User: Which surface of the toxin HicA does this nanobody cover?

HicA, the target: MRLPSLKPKNVVVILKKAGFVEMRQSGSHLTLTNKAKKKVTVVPLHGKEIKRGLFMAIVKQSGLTTKEFIKLI

Starting nanobody, the binder: QVQLQESGGGLVQAGGSLRLSCAASGRTFSIDVVGWFRQAPGKEREFVAAVDWESGDAYNADSVKGRFTISRDNAKNTVSLQMNSLKPEDTAVYYCAALALDRSTDSPSIYWGQGTQVTVSS

The predicted pose of the binder on its target:
């Protein structure tokens, strides 16, 4: 079974499961914060699929590892 | 495309052990992380364990810490879940899932296996 490639909406949902809340949106960029972890990350909302480099940057900026990310899918 | 196939499920008495295996196949991917999940009847899917493909570093859910061990074999593209000290509440369909990069599109995707039944009798 295969899911489609990750889109910005999917990444935002998973970040919210990790305790992030939306802080503000500037144009097509959504800023999310997790005050308990003292982390901020930004997800560009435009586009179809998130490329590997951008995905890894978003996850790193959030303070999650990919293992922590996968547990929330 | 990544294809995942679980094996090793079955019926076991409480206190017993099982070893699940997840074989990954496909040619245009690189695996980042593989995880195991389980779903019992009437319950939501629950995370069990995950392993980072490159480093072999593992992360287990609290409910299985000390009892389950996840490991991977890069050469065979397989991940195993060793389940010890099994309890009736471990009864579920177990699924493996992979976060993998499709090399042709440079985009990450999540892939799921079909599941394997584990039943623990008292």
């Amino acid at each position: 079974m295969r899911l489609p490639s990750l889109k910005p909406k999917n990444v935002v949902v998973i970040l919210k499961k990790a305790g992030f809340v939306e802080m503000r949106q500037s144009g097509s960029h959504l800023t999310l914060t997790n005050k308990a972890k003292k982390k901020v990350t930004v997800v560009p909302l435009h586009g179809k699929e998130i490329k590997r480099g951008l995905f890894m940057a978003i996850v790193k900026q959030s303070g999650l590892t990919t293992k922590e990310f996968i547990k929330l899918i | 495309q990544v294809q995942l196939q679980e094996s090793g499920g079955g019926l076991v008495q409480a206190g017993g052990s099982l070893r699940l295996s997840c074989a990954a196949s496909g040619r245009t991917f690189s695996i980042d992380v593989v995880g195991w999940f389980r779903q019992a009847p009437g319950k939501e899917r629950e995370f069990v364990a995950a392993v980072d493909w490159e480093s072999g570093d593992a992360y287990n859910a609290d409910s299985v810490k000390g009892r389950f061990t996840i490991s991977r074999d890069n050469a065979k593209n397989t991940v195993s879940l060793q389940m010890n000290s099994l309890k009736p509440e471990d009864t579920a369909v177990y699924y493996c899932a992979a976060l993998a990069l499709d090399r042709s599109t440079d985009s990450p995707s999540i892939y799921w296996g079909q599941g394997t039944q584990v039943t623990v009798s008292s």

Reply: The modelled site combines helical stretches, around the target's R52 to M56 and T66 to K71, with loop residues including L3 to L6, E49 to K51 and I73. It mixes hydrophobic side chains with charged ones, mostly basic. Nanobody numbering runs sequentially along the chain. Every structure and outcome here is calculated, and none is measured.

User: What do the nanobody replacements Y59R in CDR2 and Y111R in CDR3 do?

Reply: The starting design has no reliable placement on HicA, so neither tyrosine has known contacts. This variant is a poorer predicted binder and is also unplaced. Extra positive charge may suit a basic target badly. The start remains the working design.

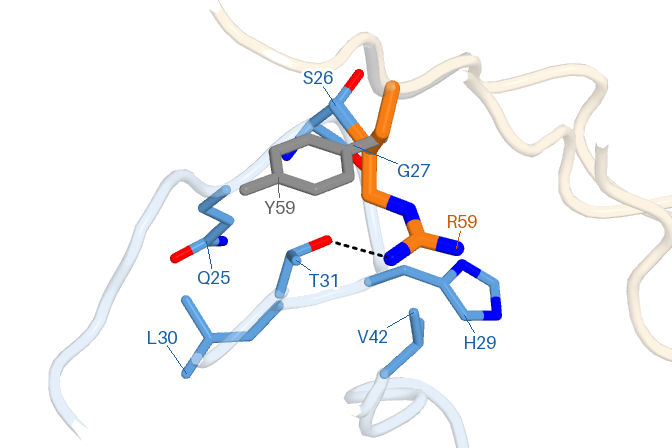
Y59R near HicA's H29, L30 and T31, with the old binder laid onto the new pose, the old side chain gray, the new one orange and target residues blue. Dashes in these pictures mark polar contacts in a single prediction; only those that persist from model to model count as bonds in the text.

User: What about V33W in CDR1, with D57Q and D106Q?

Reply: The original residues again have no defined partners. The combination is predicted to weaken binding and is dropped. Its position is uncertain too, so contacts offer no explanation.

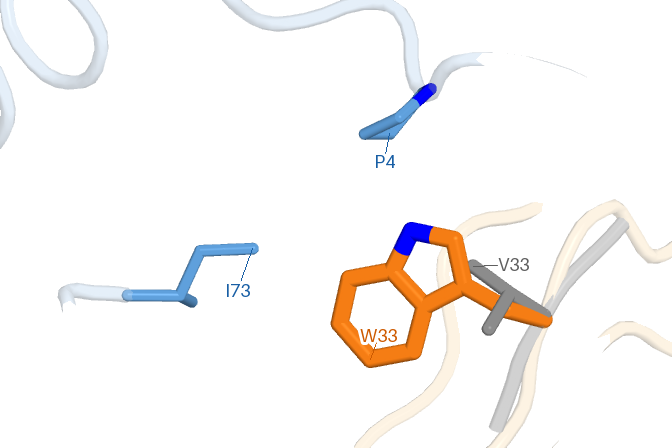
V33W near HicA's P4 and I73, with the old binder laid onto the new pose.

User: And A97F with S107D, both in CDR3?

Reply: Neither old residue can be assigned a contact. Predicted binding weakens, so the start stays. Adding an aromatic ring and an acid still yields no dependable pose.

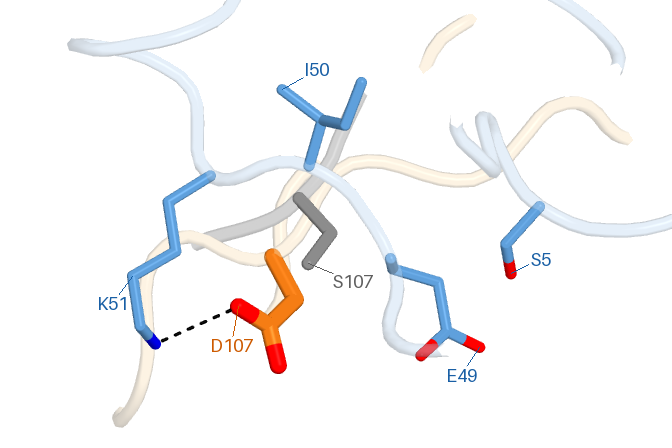
S107D with HicA's S5, E49, I50 and K51.

User: How does D52R fare with P108E?

Reply: The partners of the nanobody's D52, in CDR2, and P108, in CDR3, are unknown. This is a poorer predicted binder and is set aside. Without a trustworthy arrangement, neither new charge can be blamed.

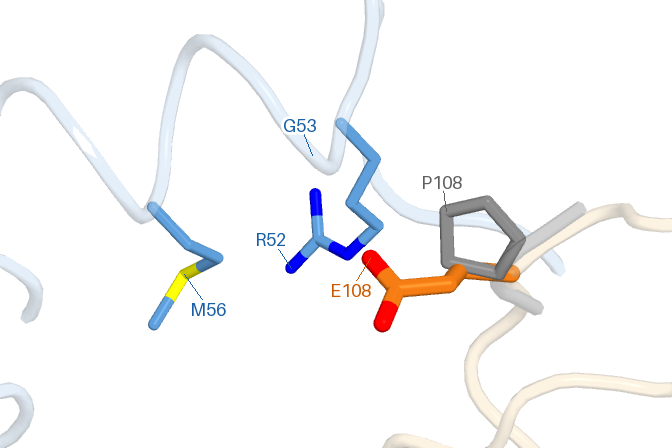
P108E near HicA's R52, G53 and M56, with the old binder laid onto the new pose.

User: What happens with D32L and P108V?

Reply: D32, in CDR1, lacks defined contacts, as does P108. The pair is predicted to strengthen binding greatly and becomes the working design. A credible pose appears, with V108 nestled against the target's L6, R52 and F55 and hydrogen bonded, backbone to backbone, to its I50. Valine offers a compact hydrophobic side chain and the backbone NH that proline lacks, which may help. Glutamate has that NH too, so it evidently does not guarantee a pose. L32 makes no consistent contact, but its contribution cannot be separated.

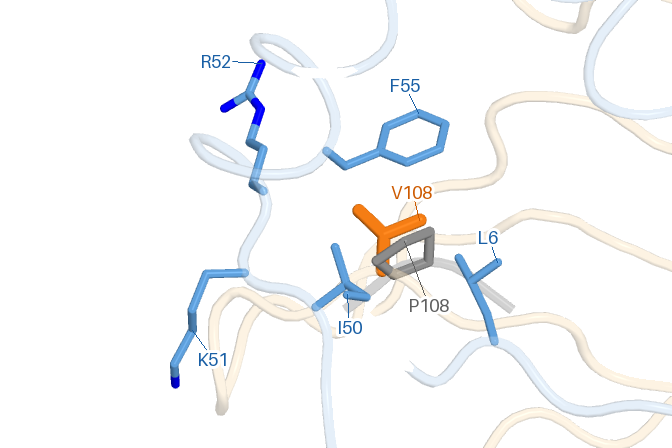
P108V with HicA's L6, I50, K51, R52 and F55.

User: From there, what do G35T and Y59Q do?

Reply: G35 grazes the target's I70, and Y59 its K67. The variant is a poorer predicted binder and is not kept. Both new residues sit more firmly against those partners, and the nanobody's F37 and L99 gain contact with HicA's K71 and I70, respectively. However, the framework loses contacts with the target's L3 and P4, so a shift in seating may cost more than it gains.

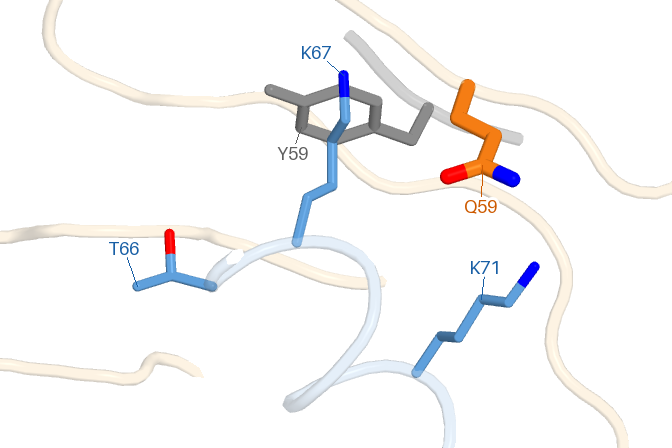
Y59Q with HicA's T66, K67 and K71.

User: What about G35S with L101K?

Reply: G35 skims the target's I70, while L101, in CDR3, rests on its R52. Predicted binding weakens sharply, and the working design stands. The pose becomes unreliable, perhaps because lysine brings positive charge beside an arginine, though the serine could also matter.

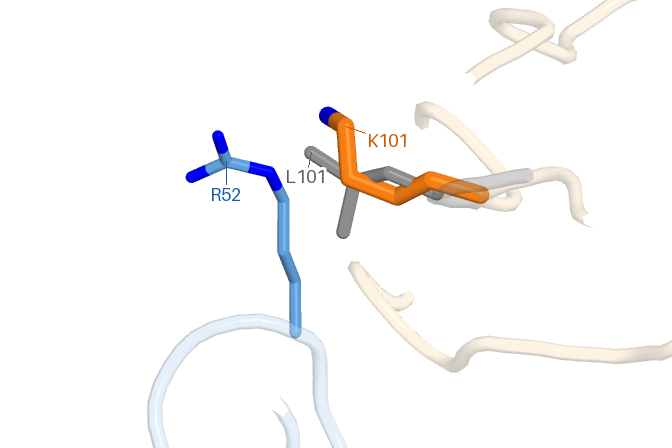
L101K with HicA's R52.

User: And G35R with L99I?

Reply: G35 lies at the edge of HicA's I70, and L99, in CDR3, presses on its F55. This is a much poorer predicted binder, so it is discarded. No clear placement survives. Arginine may not fit where glycine sits, and isoleucine's branching could disturb the packing.

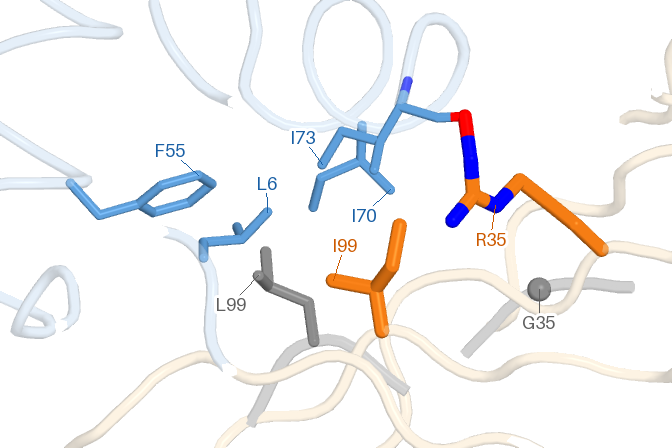
L99I and G35R with HicA's L6, F55, I70 and I73.

User: How about L99G with T105I?

Reply: L99 meets the target's F55, and the backbone of T105 hydrogen bonds to its K51. The pair is predicted to weaken binding greatly and is dropped. The pose is lost, plausibly because glycine removes a hydrophobic contact, although T105I is not tested alone.

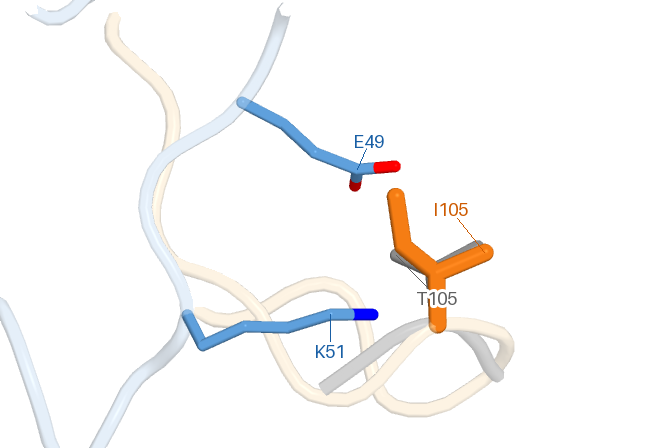
T105I near HicA's E49 and K51, with the variant laid onto the earlier design's pose.

User: What comes of D106L and I110W?

Reply: D106 shares a backbone hydrogen bond with the target's R52, and I110 lies against its L6 and I73. Predicted binding is far weaker, leaving the working design unchanged. The variant has no settled position. Tryptophan may be too large here, and leucine removes an acid from basic surroundings.

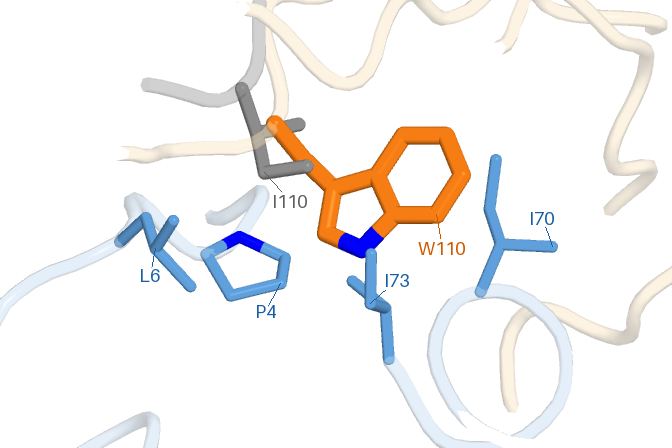
I110W near HicA's P4, L6, I70 and I73, with the variant laid onto the earlier design's pose.

User: And D52Y with T105W?

Reply: The nanobody's D52 brushes HicA's T66, and T105 has its backbone bond to HicA's K51. The result is a much poorer predicted binder and is not carried forward. It cannot be placed reliably, and either bulky ring might crowd the interface.

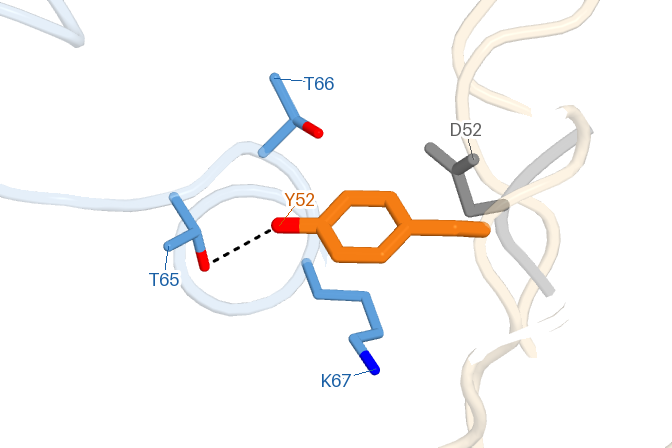
D52Y with HicA's T65, T66 and K67.

User: What if D52Y comes with G35D and Y59F?

Reply: G35, D52 and Y59 lightly touch the target's I70, T66 and K67, respectively. These replacements are predicted to weaken binding greatly and are dropped. The pose is again uncertain. Burying aspartate beside isoleucine could be costly, but D52Y is also suspect, since both variants containing it lose their placement.

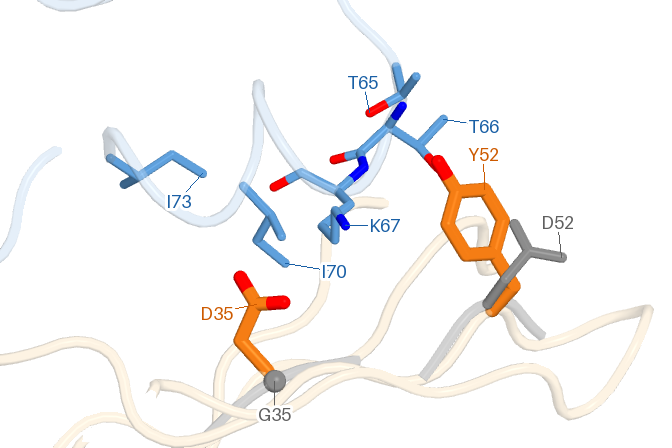
D52Y and G35D near HicA's T66, K67 and I70, with the variant laid onto the earlier design's pose.

User: What do D106E and S109I do?

Reply: D106 bonds to the backbone of HicA's R52, and S109 just reaches its L6. This is a poorer predicted binder, so the working design stays. E106 keeps the bond, and I109 leans on the target's S5. Elsewhere, L99 trades the target's F55 for F69, L32 reaches F55, and framework contacts with HicA's L3 and P4 disappear. These mixed changes give no clear cause.

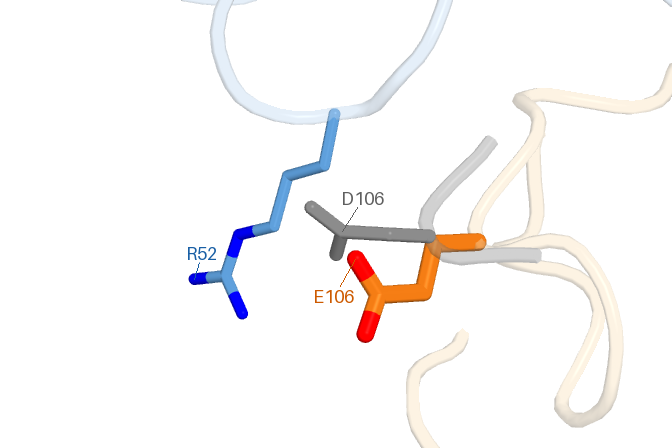
D106E with HicA's R52.

User: How does L99N fare with I110F?

Reply: L99 contacts the target's F55, and I110 its L6 and I73. Predicted binding weakens greatly, and the pair is discarded. No dependable pose remains. A polar amide and a larger ring may each fit this hydrophobic patch less well than the original side chains.

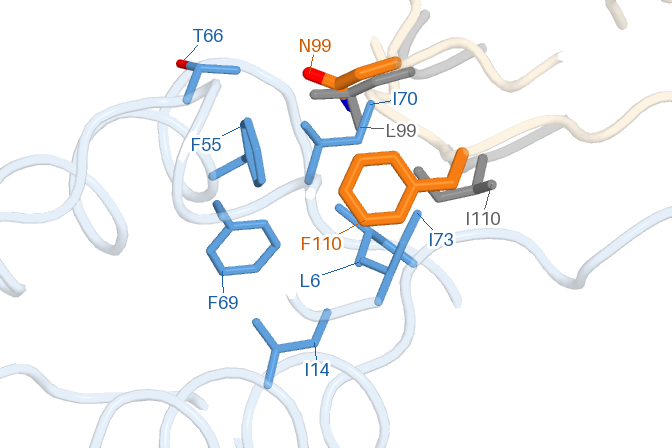
I110F and L99N with HicA's L6, F55, F69, I70 and I73.

User: What about V33A with D52E?

Reply: V33 sits against HicA's T66 and I70, while the nanobody's D52 only grazes T66. The pair is predicted to strengthen binding and becomes the working design. A33 keeps both partners, and E52 hydrogen bonds to the target's T66 and lies along its K67. Glutamate's longer reach toward that lysine may help, as may the room alanine frees. The nanobody's L32 also gains HicA's F55, and S109 bonds to the backbone of its L6, though framework contacts with its L3 and P4 are lost.

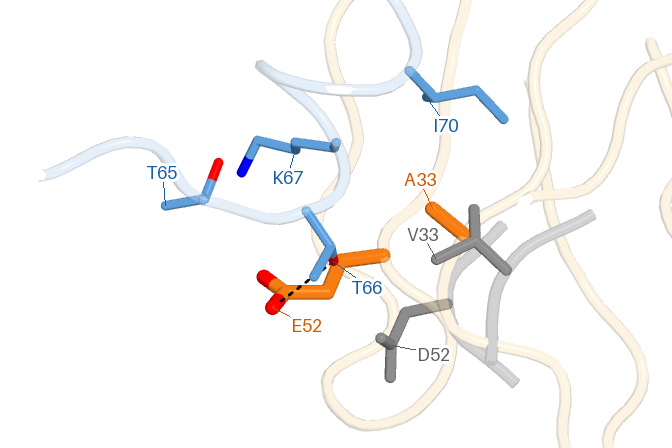
V33A and D52E with HicA's T65, T66, K67 and I70.

User: What follows from L101N, S107Y and S109G?

Reply: L101 rests on the target's R52, S107 touches and hydrogen bonds to its E49, and S109 bonds to the backbone of its S5 and L6. This variant is a better predicted binder and takes over as the working design. N101 keeps the contact with R52 and adds a hydrogen bond, while Y107 lies against HicA's E49 and K51. G109 only skims the target, and T105 loses its bond to K51. An amide accepting a bond from arginine and a ring covering long side chains could outweigh the lost bonds, but no replacement is isolated.

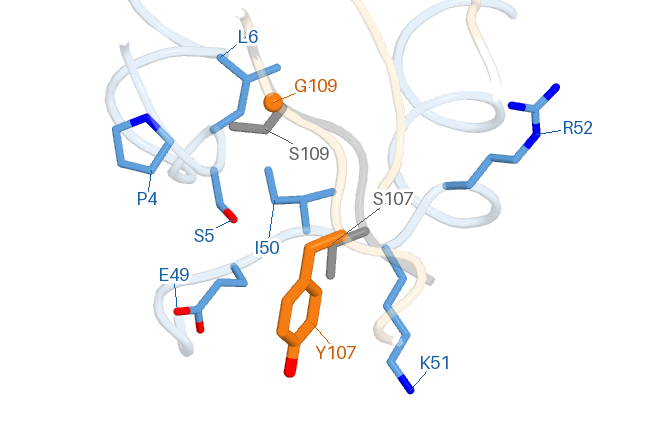
S107Y and S109G with HicA's S5, L6, E49 and K51.

User: And A58T with S104D?

Reply: A58 brushes the target's K67, and S104 has no regular partner. Predicted binding is essentially unchanged, and the working design is retained. T58 and D104 remain just as peripheral, which probably explains it, although the nanobody's Y111 gains contact with HicA's P4.

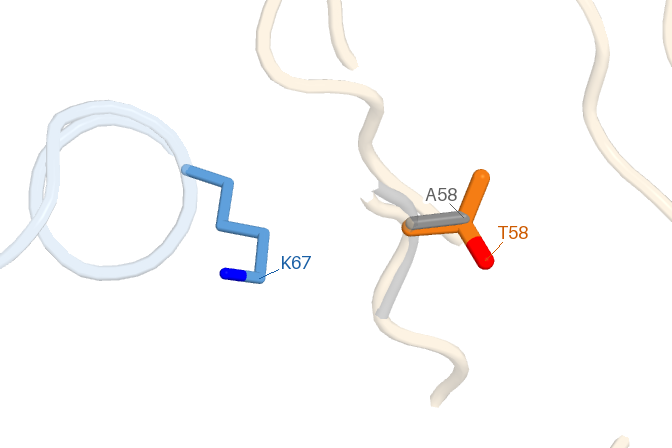
A58T with HicA's K67.

User: What do G35S, L99N and N101D do together?

Reply: G35 grazes HicA's I70, L99 now meets its F55, T66 and I70, and N101 bonds to its R52. The variant is a far poorer predicted binder and is dropped. Its placement is unreliable, even though aspartate could pair with arginine. Losing leucine's hydrophobic contacts is a plausible cause, as is filling the space at position 35.

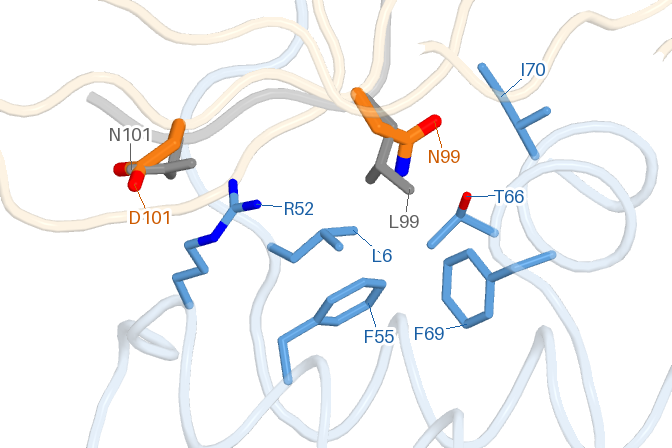
L99N and N101D near HicA's R52, F55, T66 and I70, with the variant laid onto the earlier design's pose.

User: How about G109N with Y111H?

Reply: G109 lightly touches the target's P4, S5 and L6, and Y111 its L3. The pair is predicted to weaken binding and is not kept. N109 bonds to the backbone of HicA's L6, while H111 has no consistent contact. The framework gains contacts with the target's M1 and P4, but L32 loses the target's M56 and T66, and A50 loses its K67. The binder may be shifting away from the helices.

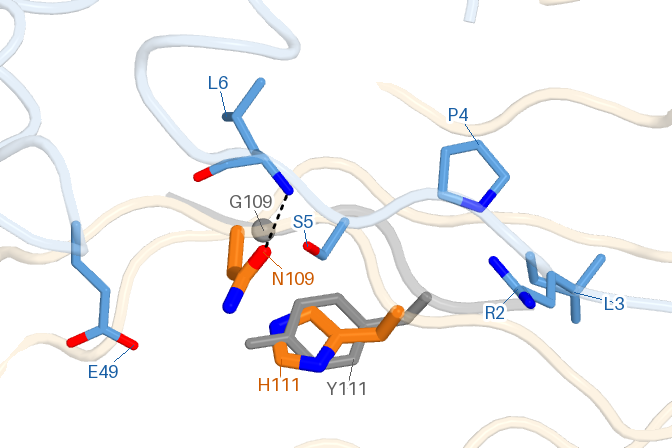
G109N and Y111H with HicA's L3, P4, S5 and L6.

User: Which design is best overall?

Reply: The one carrying D32L, V33A, D52E, L101N, S107Y, P108V and S109G. It is a far better predicted binder than the start, with a confidently modelled interface.

Final nanobody: QVQLQESGGGLVQAGGSLRLSCAASGRTFSILAVGWFRQAPGKEREFVAAVEWESGDAYNADSVKGRFTISRDNAKNTVSLQMNSLKPEDTAVYYCAALANDRSTDYVGIYWGQGTQVTVSS

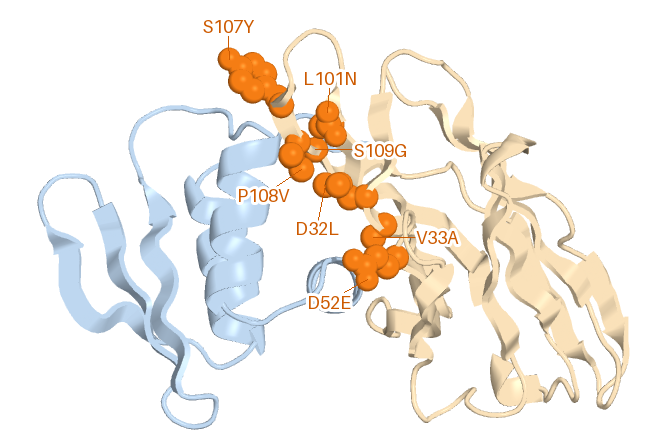
The whole final complex, with HicA pale blue, the nanobody pale orange and side chains that differ from the start as orange spheres.

User: So what does HicA want from a binder?

Reply: The predictions favor aliphatic side chains over its hydrophobic patch. The nanobody's L32, L99 and V108 converge on the target's F55, A33 and L99 cover its T66 and I70, and I110 meets its L6 and I73. CDR3 also pairs with the target's backbone, through D106 to R52 and through V108 to L6 and I50, which argues against proline at 108.

Around that core, the predictions favor polar and aromatic partners for HicA's charged residues: N101 for its R52, Y107 for its E49 and K51, E52 and D57 for its K67, and Y59 for its K67 and K71. Framework residues F37, R45, F47 and W112 complete the cover over the target's K71 and I73.

The changes to avoid in the nanobody appear to be replacing G35 or L99, putting large rings at 52 or 110, and adding positive charge near this basic surface. Each occurs only alongside other replacements, so these cautions are inferences.